This is a guide to improving a nanobody against acylphosphatase from Oscillospiraceae, in a sequence that may be one domain of the full protein. Acylphosphatases are small enzymes that hydrolyse acyl phosphates. The site considered here is built mainly from strands, with contributions from helices and loops.

Target sequence: MPAASFLKDVYKIMRYRVKVTGMVQGVGFRYYVSQSAANLGLTGWVKNQWDASVSLEVQGSACKLEQFLKEVQYGNAFAQVDALDCKKIAEQPGESRFEIIR

The binder is a 121-residue nanobody, numbered sequentially along the chain.

Starting binder sequence: EVQLVESGGGTVQPGGSLRLSCEVSGTDISDYNLGWDRQAPGKQRELVATITNRGNPGYADSVKGRFAISRDKDKNTVYLEMNNLKPEDTAVYYCDVWRRGKITIGGEDSWGQGTQVTVSS

This is the structural model for those sequences.
């Protein structure tokens, strides 16, 4: 069933852990990220870290994740993203929303 | 290509100590910020300790005074000394490397398998 293999690639679910560094706290960045994820149908979470970075995990289809990561790199009007480190991790079953975590 | 291998985990009783190691290959850690994350079952991965490329350490409040991060540039290795361990420290521990100005999207597996730390009596 060659079509089944092709369809599996289109619907492949992946999860990334992303570390974002730069001027990314106190500038509405977590809300920007959460809105971008929700608009793309992605699930996961985003959190400010004590080292001034923003950490997130994001899960969904590969093509939506690619678009999401470009939007994160671009940032909002007030954020300046200096680095974005994205590492593949195991998916989390049963996740249905994208949340801001404190 | 950068590769990370964590080791040194194990099972200890509360109050015990462990020293984690992360051997880094494929790059010189002198130019990188380094850190340790951990993830317990059912919880989000959390940042535990960092050491900047200039050698300045930082810690999550939950581990200050008990954990010490260090590096050995000659062995290209980062360490986490963990003292006075508590059951809430039970997790898989992962090391991490990053530097300013680096953007990696969809990168290859640069994650190690992590090393399990279990604190139980």
């Amino acid at each position: 069933m060659p079509a089944a293999s092709f369809l599996k690639d289109v619907y492949k679910i992946m999860r990334y852990r992303v570390k974002v560094t730069g001027m990314v706290q106190g500038v509405g960045f977590r809300y920007y990220v959460s809105q971008s994820a929700a608009n793309l149908g992605l699930t996961g979470w985003v959190k400010n870290q004590w080292d001034a970075s923003v950490s997130l995990e994001v899960q969904g289809s590969a093509c939506k994740l690619e678009q999401f990561l470009k939007e994160v790199q671009y940032g909002n009007a007030f954020a300046q993203v200096d680095a974005l480190d994205c590492k593949k991790i195991a998916e989390q079953p049963g996740e249905s929303r994208f949340e801001i975590i404190r | 290509e950068v590769q990370l291998v964590e080791s040194g985990g194990g099972t200890v009783q509360p109050g015990g100590s462990l020293r984690l190691s992360c051997e880094v290959s494929g790059t010189d850690i002198s130019d990188y910020n380094l850190g340790w994350d951990r993830q317990a079952p059912g919880k989000q991965r959390e940042l535990v300790a960092t050491i900047t490329n200039r050698g300045n350490p930082g810690y999550a409040d939950s581990v200050k005074g008990r954990f010490a991060i260090s590096r050995d540039k000659d062995k290209n290795t980062v360490y986490l000394e963990m003292n006075n361990l508590k059951p809430e420290d039970t997790a898989v521990y992962y090391c991490d490397v990053w530097r300013r100005g680096k953007i990696t999207i969809g990168g290859e597996d640069s994650w190690g398998q992590g090393t399990q730390v279990t604190v139980s009596s």

On the target, the strands supply Arg17, Lys19, Thr21, Lys47, Gln49 and the run from Val81 to Lys88. The helices add Leu69 and Gln73, and the loops add Trp50, Asp51, Ile89 and Ile101. Acids, bases and greasy side chains therefore sit close together. All structures and effects described here are computed from predicted models, and none has been confirmed by experiment.

In the starting model, the binder's framework residue Leu47 and CDR2 residue Thr50 pack on the target's Trp50. In CDR3, Asp96 forms a salt bridge with Lys87, Thr104 pairs backbone to backbone with Leu84, and Ile103 and Ile105 meet greasy patches. Framework Trp111 rests on Arg17, Lys87 and Ile89.

The first round makes one replacement in CDR3, Gly101Asp. Introduced into this binder, it is a predicted improvement for binding, and it becomes the current lead. Residue 101 only grazes the target's Asp82 and Ala83, before and after. The one new contact is the binder's Trp98 against Asp85. An added negative charge near Asp82 is not an obvious benefit, so the contacts leave the gain largely unexplained.

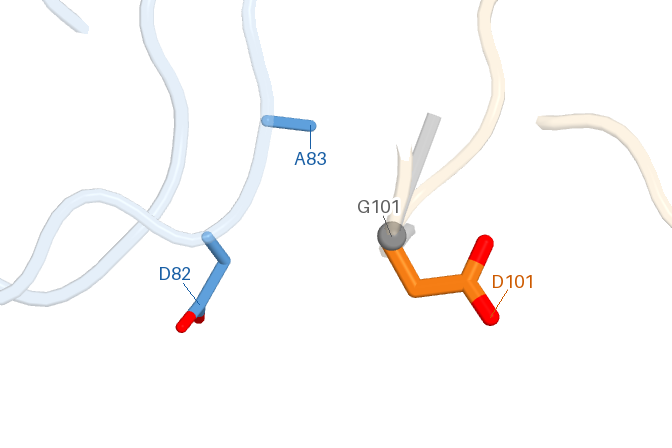
Gly101Asp in close-up near the target's Asp82 and Ala83, with the old side chain gray, the new one orange and the target's residues blue. The close-ups each come from a single predicted structure, whose polar contacts are dashed; some don't hold up in repeat predictions, and the text doesn't count them.

The next round pairs Tyr59Leu in CDR2 with Thr104Leu in CDR3. For this binder, the pair is predicted to be binding-neutral, and the current lead stays. Residue 59 lies at the margin, just touching Trp50 with either side chain. Residue 104 keeps its backbone hydrogen bonds with Leu84 and Cys86, which probably explains why its side chain matters little here.

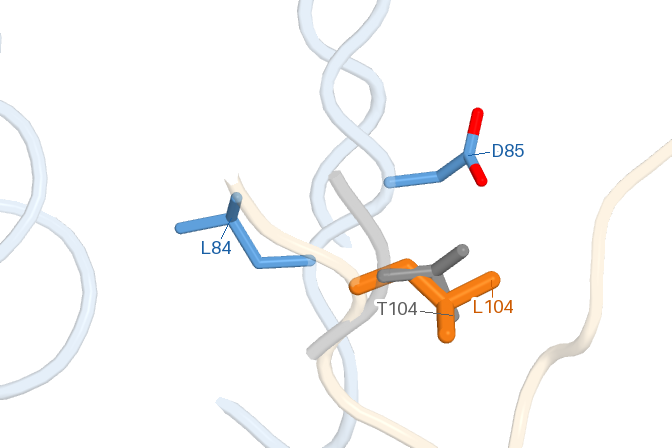
Thr104Leu in close-up, with the target's Leu84 and Asp85.

Two CDR3 positions change next: Asp101Ile + Ile103Val. What this variant does to binding, relative to the current lead, is reduce it, by prediction, so it is dropped. Ile103 had packed on Gln73 and Leu84; the shorter Val103 meets Leu69 instead. Ile105 gains Tyr16, Ala62 and Leu65, but Thr104 loses its backbone pairing with Leu84. That lost pairing may outweigh the new greasy contacts, though the two replacements cannot be separated.

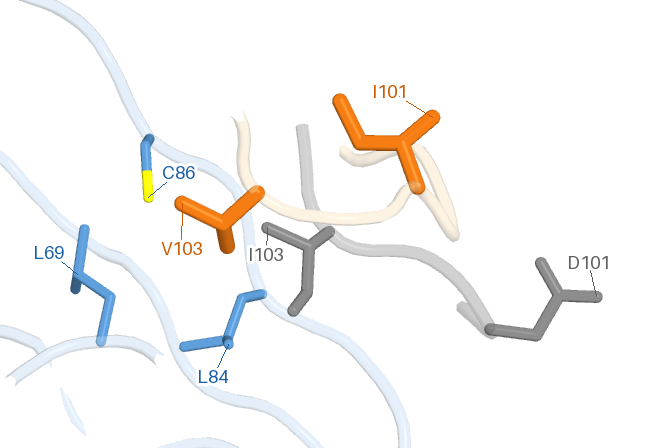
Asp101Ile and Ile103Val with the target's Leu69, Leu84 and Cys86, the old binder laid onto the new pose.

The following round enlarges two CDR3 side chains, Ile103Phe + Gly106Tyr. The interaction between the target and this variant is predicted to benefit greatly, and the pair is carried forward. Phe103 only brushes Gln73, whereas Tyr106 packs on Asp85, where glycine had offered just a backbone bond to Cys86. The binder also gives up Asp37's salt bridge with Arg17 and Gln44's contact with Trp45. A plausible reason for the gain is the aromatic surface that glycine lacked, but the credit belongs to the pair.

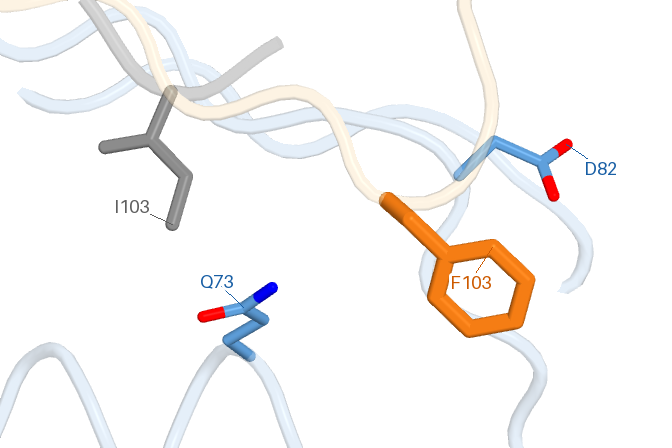
Ile103Phe with the target's Gln73 and Asp82, the old binder laid onto the new pose.

Now come Asp101Gln + Asp109Glu, both in CDR3. Introduced into this binder, they are predicted to be a severe setback for binding, and the current lead stands. The pose shifts. Glu109 grazes Cys86, Lys87 and Lys88, where Asp109 had no steady contact, and Ile105 moves onto Tyr16 and Ala62. In exchange, Thr104 loses its pairing with Leu84, Tyr106 leaves Asp85 and Glu108 leaves Lys88. The loss plausibly reflects those broken contacts, whichever replacement triggers it.

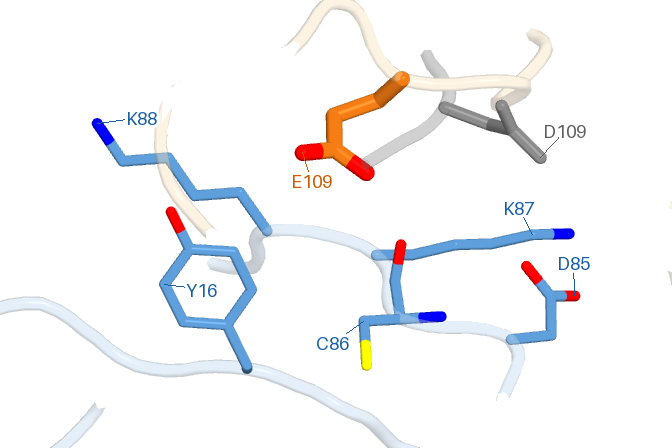
Asp109Glu in close-up, with the target's Tyr16, Asp85, Cys86, Lys87 and Lys88.

The next pair is Thr50Ser in CDR2 with Asp96Ser in CDR3. For this binder, it is predicted to hinder binding strongly, and it is not kept. Thr50 had packed on Trp50, which the smaller serine only grazes. Asp96 had held Lys87 in a salt bridge, and uncharged serine cannot. Leu47 also loses Gln49, while Gln44 regains Trp45. The missing charge pair is a likely contributor, though not an isolated one.

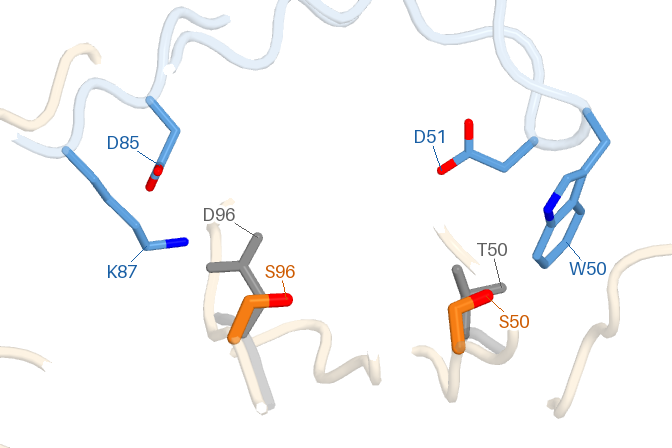
Thr50Ser and Asp96Ser in close-up, with the target's Trp50, Asp51, Asp85 and Lys87.

Thr104Ile is tested alone in the following round. What it does to binding, relative to the current lead, is essentially nothing, by prediction, and the lead is unchanged. The backbone pairing with Leu84 persists and Cys86 joins it. As with leucine earlier, the bond belongs to the backbone, so a change of side chain can leave it in place.

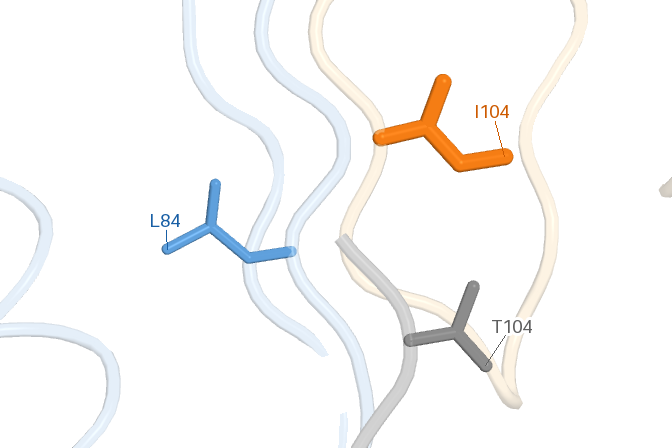
Thr104Ile beside the target's Leu84, the old binder laid onto the new pose.

Next, Tyr59Pro in CDR2 joins Asp109Leu in CDR3. The interaction between the target and this variant is predicted to suffer badly, and the pair is set aside. Pro59 still just touches Trp50. Leu109 packs on Lys87, Val97 gains a backbone hydrogen bond to Lys87, and Trp111 settles on Arg17. Yet Tyr106 leaves Asp85 and Glu108 leaves Lys88, the same two losses seen with Asp109Glu. They may matter more than the added contacts.

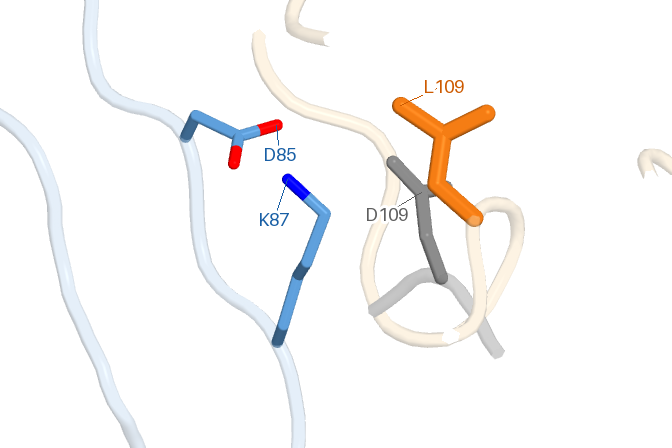
Asp109Leu in close-up, with the target's Asp85 and Lys87.

Lys102Tyr + Ile105Trp puts two aromatics into CDR3. Introduced into this binder, they are a predicted setback for binding, and the current lead remains. Lys102 had paired backbone to backbone with Asp82; Tyr102 merely skims Ala83 and Leu84. Trp105 does gain Cys86, Val97 bonds through its backbone to Lys87, and Arg100 reaches Thr21. The lost pairing is one possible reason, since the new contacts alone would suggest a better result.

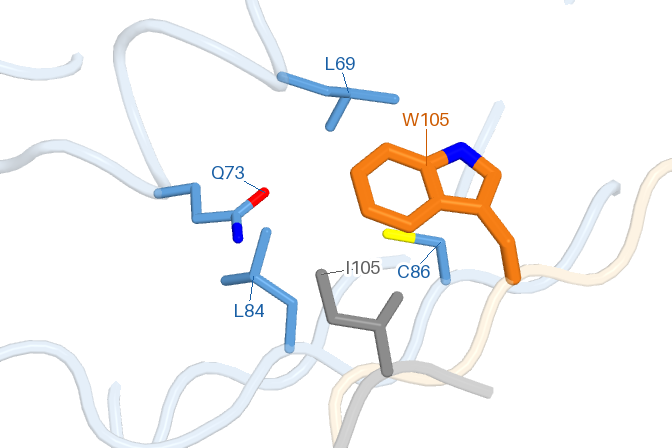
Ile105Trp with the target's Leu69, Gln73, Leu84 and Cys86, the old binder laid onto the new pose.

Another CDR3 pair follows, Asp96Thr + Asp101Tyr. For this binder, it is predicted to hinder binding severely, and it is rejected. The model cannot place this variant reliably, so its contacts cannot be read. What is known is that Asp96 had a salt bridge with Lys87, which uncharged threonine cannot form; that probably contributes.

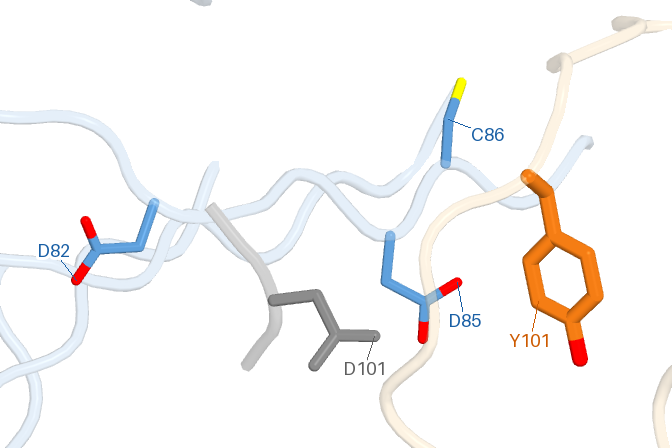
Asp101Tyr near the target's Asp82, Asp85 and Cys86, the variant laid onto the earlier design's pose.

Asp101Gly + Phe103Ile returns two positions to their starting residues. What this variant does to binding, relative to the current lead, is reduce it, by prediction, so Asp101 and Phe103 stay. Gly101 touches Asp82 and Ala83 as lightly as aspartate did. Ile103 packs on Leu69, Gln73 and Leu84, more than Phe103 was managing, and Ile105 gains Tyr16. The contacts do not explain the loss.

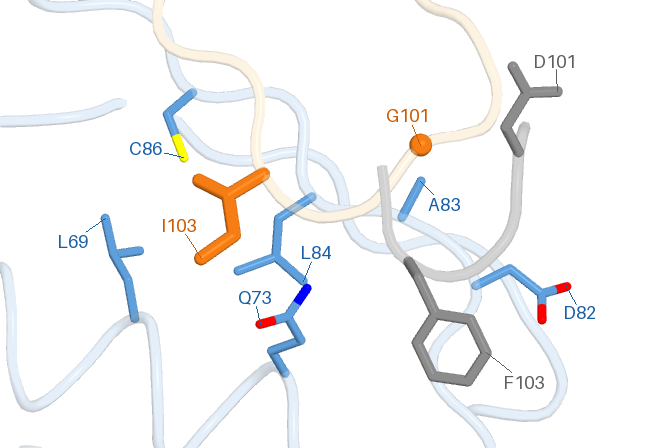
Asp101Gly and Phe103Ile with the target's Leu69, Gln73, Asp82, Ala83, Leu84 and Cys86, the old binder laid onto the new pose.

The next round combines Arg100Pro with Thr104Ile. The interaction between the target and this variant is predicted to benefit, and both replacements are carried forward. Pro100 grazes Thr21, Asp82 and Ala83 just as arginine did, and Ile104 keeps its backbone bonds to Leu84 and Cys86. Phe103 now packs on Val81 and Asp82, and Val97 bonds through its backbone to Lys87. Because Thr104Ile alone was neutral, the gain points towards Arg100Pro or the combination, perhaps through better use of Phe103's aromatic ring.

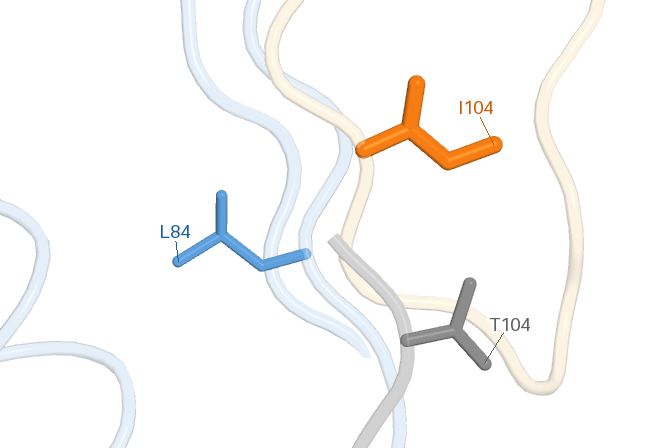
Thr104Ile beside the target's Leu84 in the paired variant, the old binder laid onto the new pose.

Ile105His + Tyr106Phe alters two neighbours in CDR3. Introduced into this binder, they are predicted to be a severe setback for binding, and the current lead holds. Ile105 had packed on Leu69 and Cys86, while the more polar His105 only brushes Cys86. Tyr106 had hydrogen bonded to Asp85; phenylalanine, without a hydroxyl, turns to Tyr16, Leu69 and Cys86. Trp111 gains Lys88. Poorer greasy contact at 105 and lost polarity at 106 are both plausible causes.

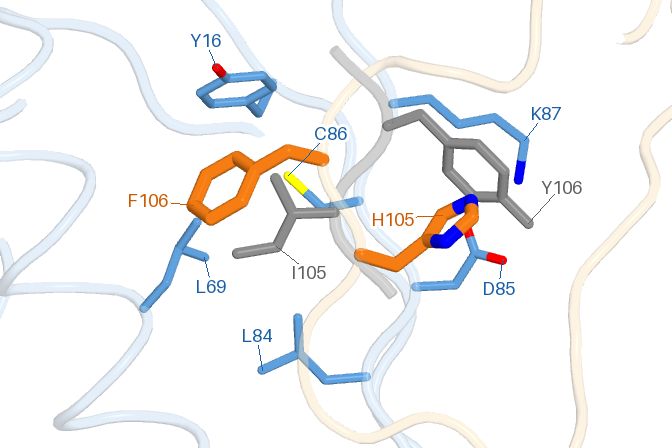
Ile105His and Tyr106Phe in close-up, with the target's Tyr16, Leu69, Leu84, Asp85, Cys86 and Lys87.

Next come Asp96Asn + Ile104Pro, again in CDR3. For this binder, they are predicted to hinder binding severely, and neither is retained. The variant has no dependable placement, so its new contacts are unknown. Asparagine is close to aspartate in size but lacks the charge that engaged Lys87, and proline cannot offer the backbone hydrogen that other residues can. Either loss might contribute.

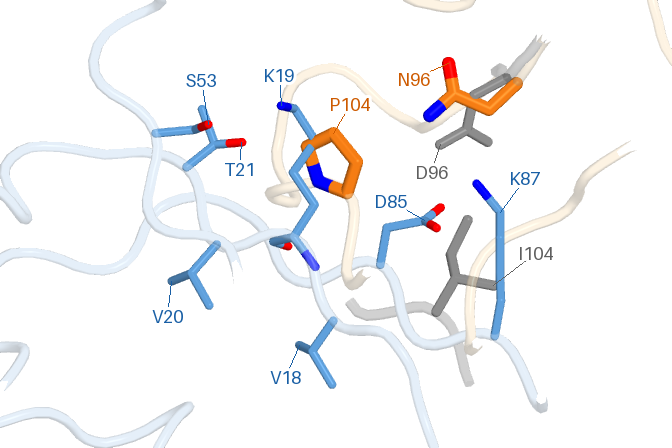
Asp96Asn and Ile104Pro near the target's Val18, Lys19, Val20, Thr21, Ser53, Asp85 and Lys87, the variant laid onto the earlier design's pose.

Thr50Ile in CDR2 is then joined by Ile104Leu in CDR3. What the pair does to binding, relative to the current lead, is essentially nothing, by prediction, so the lead is kept. Ile50 still packs on Trp50, and Leu104 keeps both backbone partners, Leu84 and Cys86. Leu47 lets go of Gln49 at no evident cost. Preserved main contacts fit the flat result.

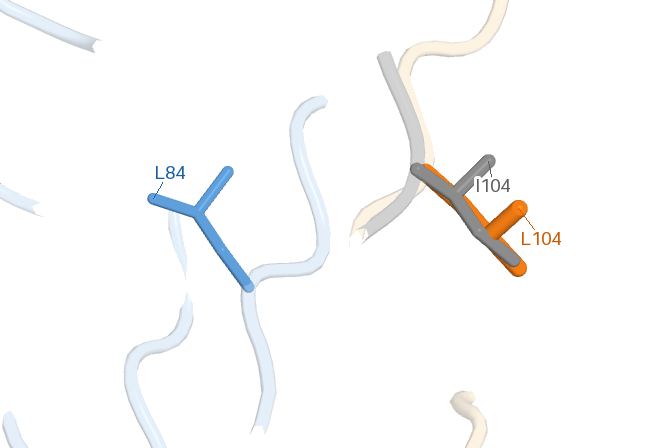
Ile104Leu in close-up, with the target's Leu84.

Arg99His + Ser110Ile changes two more CDR3 positions. The interaction between the target and this variant is predicted to benefit, and the pair joins the current lead. His99 touches Ala83 and Asp85 as lightly as arginine did. Ser110 had no steady contact, but Ile110 packs on Lys87. Trp111 adds Arg17, Ile89 and a hydrogen bond to the backbone of Lys88. The larger, greasier residue at 110 is a reasonable explanation, though the pair was not split.

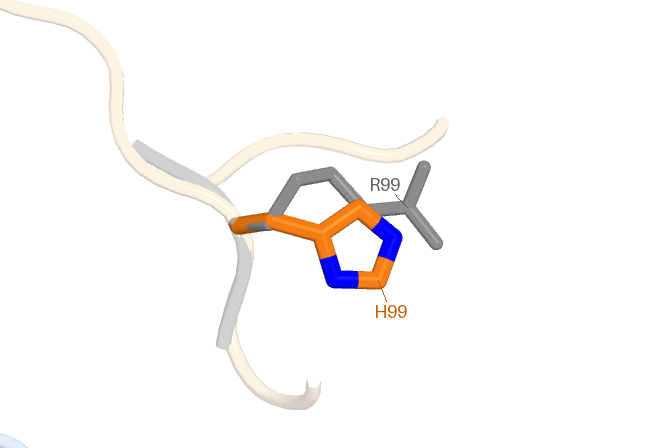
Arg99His in close-up, with no target residue close enough to be drawn.

Tyr59Leu returns, now with Val97Thr in CDR3. Introduced into this binder, the two are a predicted neutral change for binding, and the current lead stays. Leu59 still just touches Trp50, and Thr97 keeps the backbone hydrogen bond to Lys87. Tyr106's hydrogen bond to Asp85 disappears, so that bond alone may not be decisive.

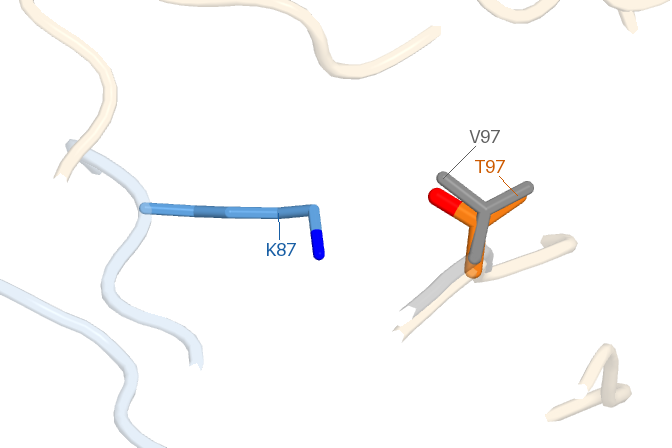
Val97Thr in close-up, with the target's Lys87.

In the next round, Ile104Thr accompanies Tyr106Arg. For this binder, the pair is predicted to hinder binding, and it is discarded. Thr104 keeps its backbone bonds to Leu84 and Cys86. Arg106 forms a salt bridge with Asp85 and keeps its backbone pairing with Cys86, but its positive charge also lies close to that of Lys87. This repulsion, which tyrosine avoids, may offset the salt bridge.

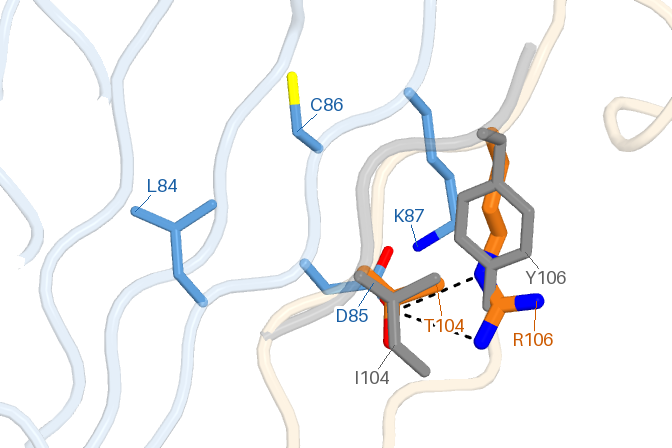
Ile104Thr and Tyr106Arg in close-up, with the target's Leu84, Asp85, Cys86 and Lys87.

Tyr59Asn is then tried by itself in CDR2. What it does to binding, relative to the current lead, is essentially nothing, by prediction, and the lead is unchanged. Asn59 skims Trp50 just as tyrosine did, which fits a position at the margin.

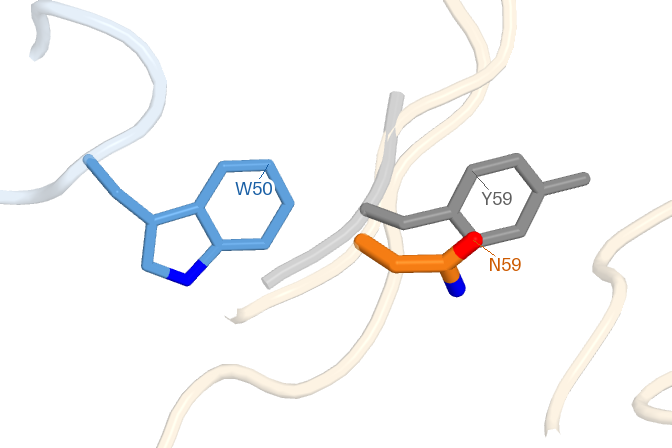
Tyr59Asn in close-up, with the target's Trp50.

The best design overall is therefore the lead carrying Arg99His, Arg100Pro, Gly101Asp, Ile103Phe, Thr104Ile, Gly106Tyr and Ser110Ile. It is predicted to bind far better than the starting binder, with a confidently modelled interface.

Final binder sequence: EVQLVESGGGTVQPGGSLRLSCEVSGTDISDYNLGWDRQAPGKQRELVATITNRGNPGYADSVKGRFAISRDKDKNTVYLEMNNLKPEDTAVYYCDVWHPDKFIIYGEDIWGQGTQVTVSS

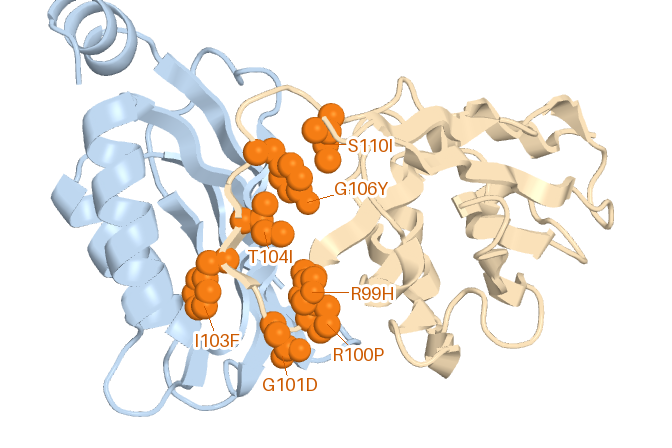
The whole final complex, target pale blue and binder pale orange, with the side chains that differ from the start as orange spheres.

For this target, the predictions favor a CDR3 that lies along the strand from Val81 to Lys88. Position 96 appears to need a negative charge facing Lys87: serine, threonine and asparagine all came with large predicted losses, though always beside another replacement. Position 104 should keep its backbone pairing with Leu84 and Cys86; threonine, isoleucine and leucine all allow it, while proline is best avoided.

Position 103 favors phenylalanine, which in the final model spans Gln73 and Val81 to Leu84, and position 105 favors a greasy, medium-sized isoleucine over histidine or tryptophan. At 106, tyrosine suits the mixed surface of Asp85 and Lys87 better than phenylalanine or arginine. These three preferences rest on paired replacements. Aspartate at 101 has the clearest support, having helped alone, although its contacts do not say why.

Around the edges, isoleucine at 110 offers greasy contact to Lys87, and Trp111, never varied, covers Arg17, Lys87 and Ile89. Asp109 is best left alone, since both variants there coincided with large losses. In CDR2, position 50 should keep enough bulk to pack on Trp50, as threonine and isoleucine do. Position 59 tolerates leucine or asparagine, so it has little to offer, and proline there is an untested risk on its own. Above all, the predictions warn against trading the charge pair at Lys87 or the backbone pairing at Leu84 for a few extra contacts elsewhere.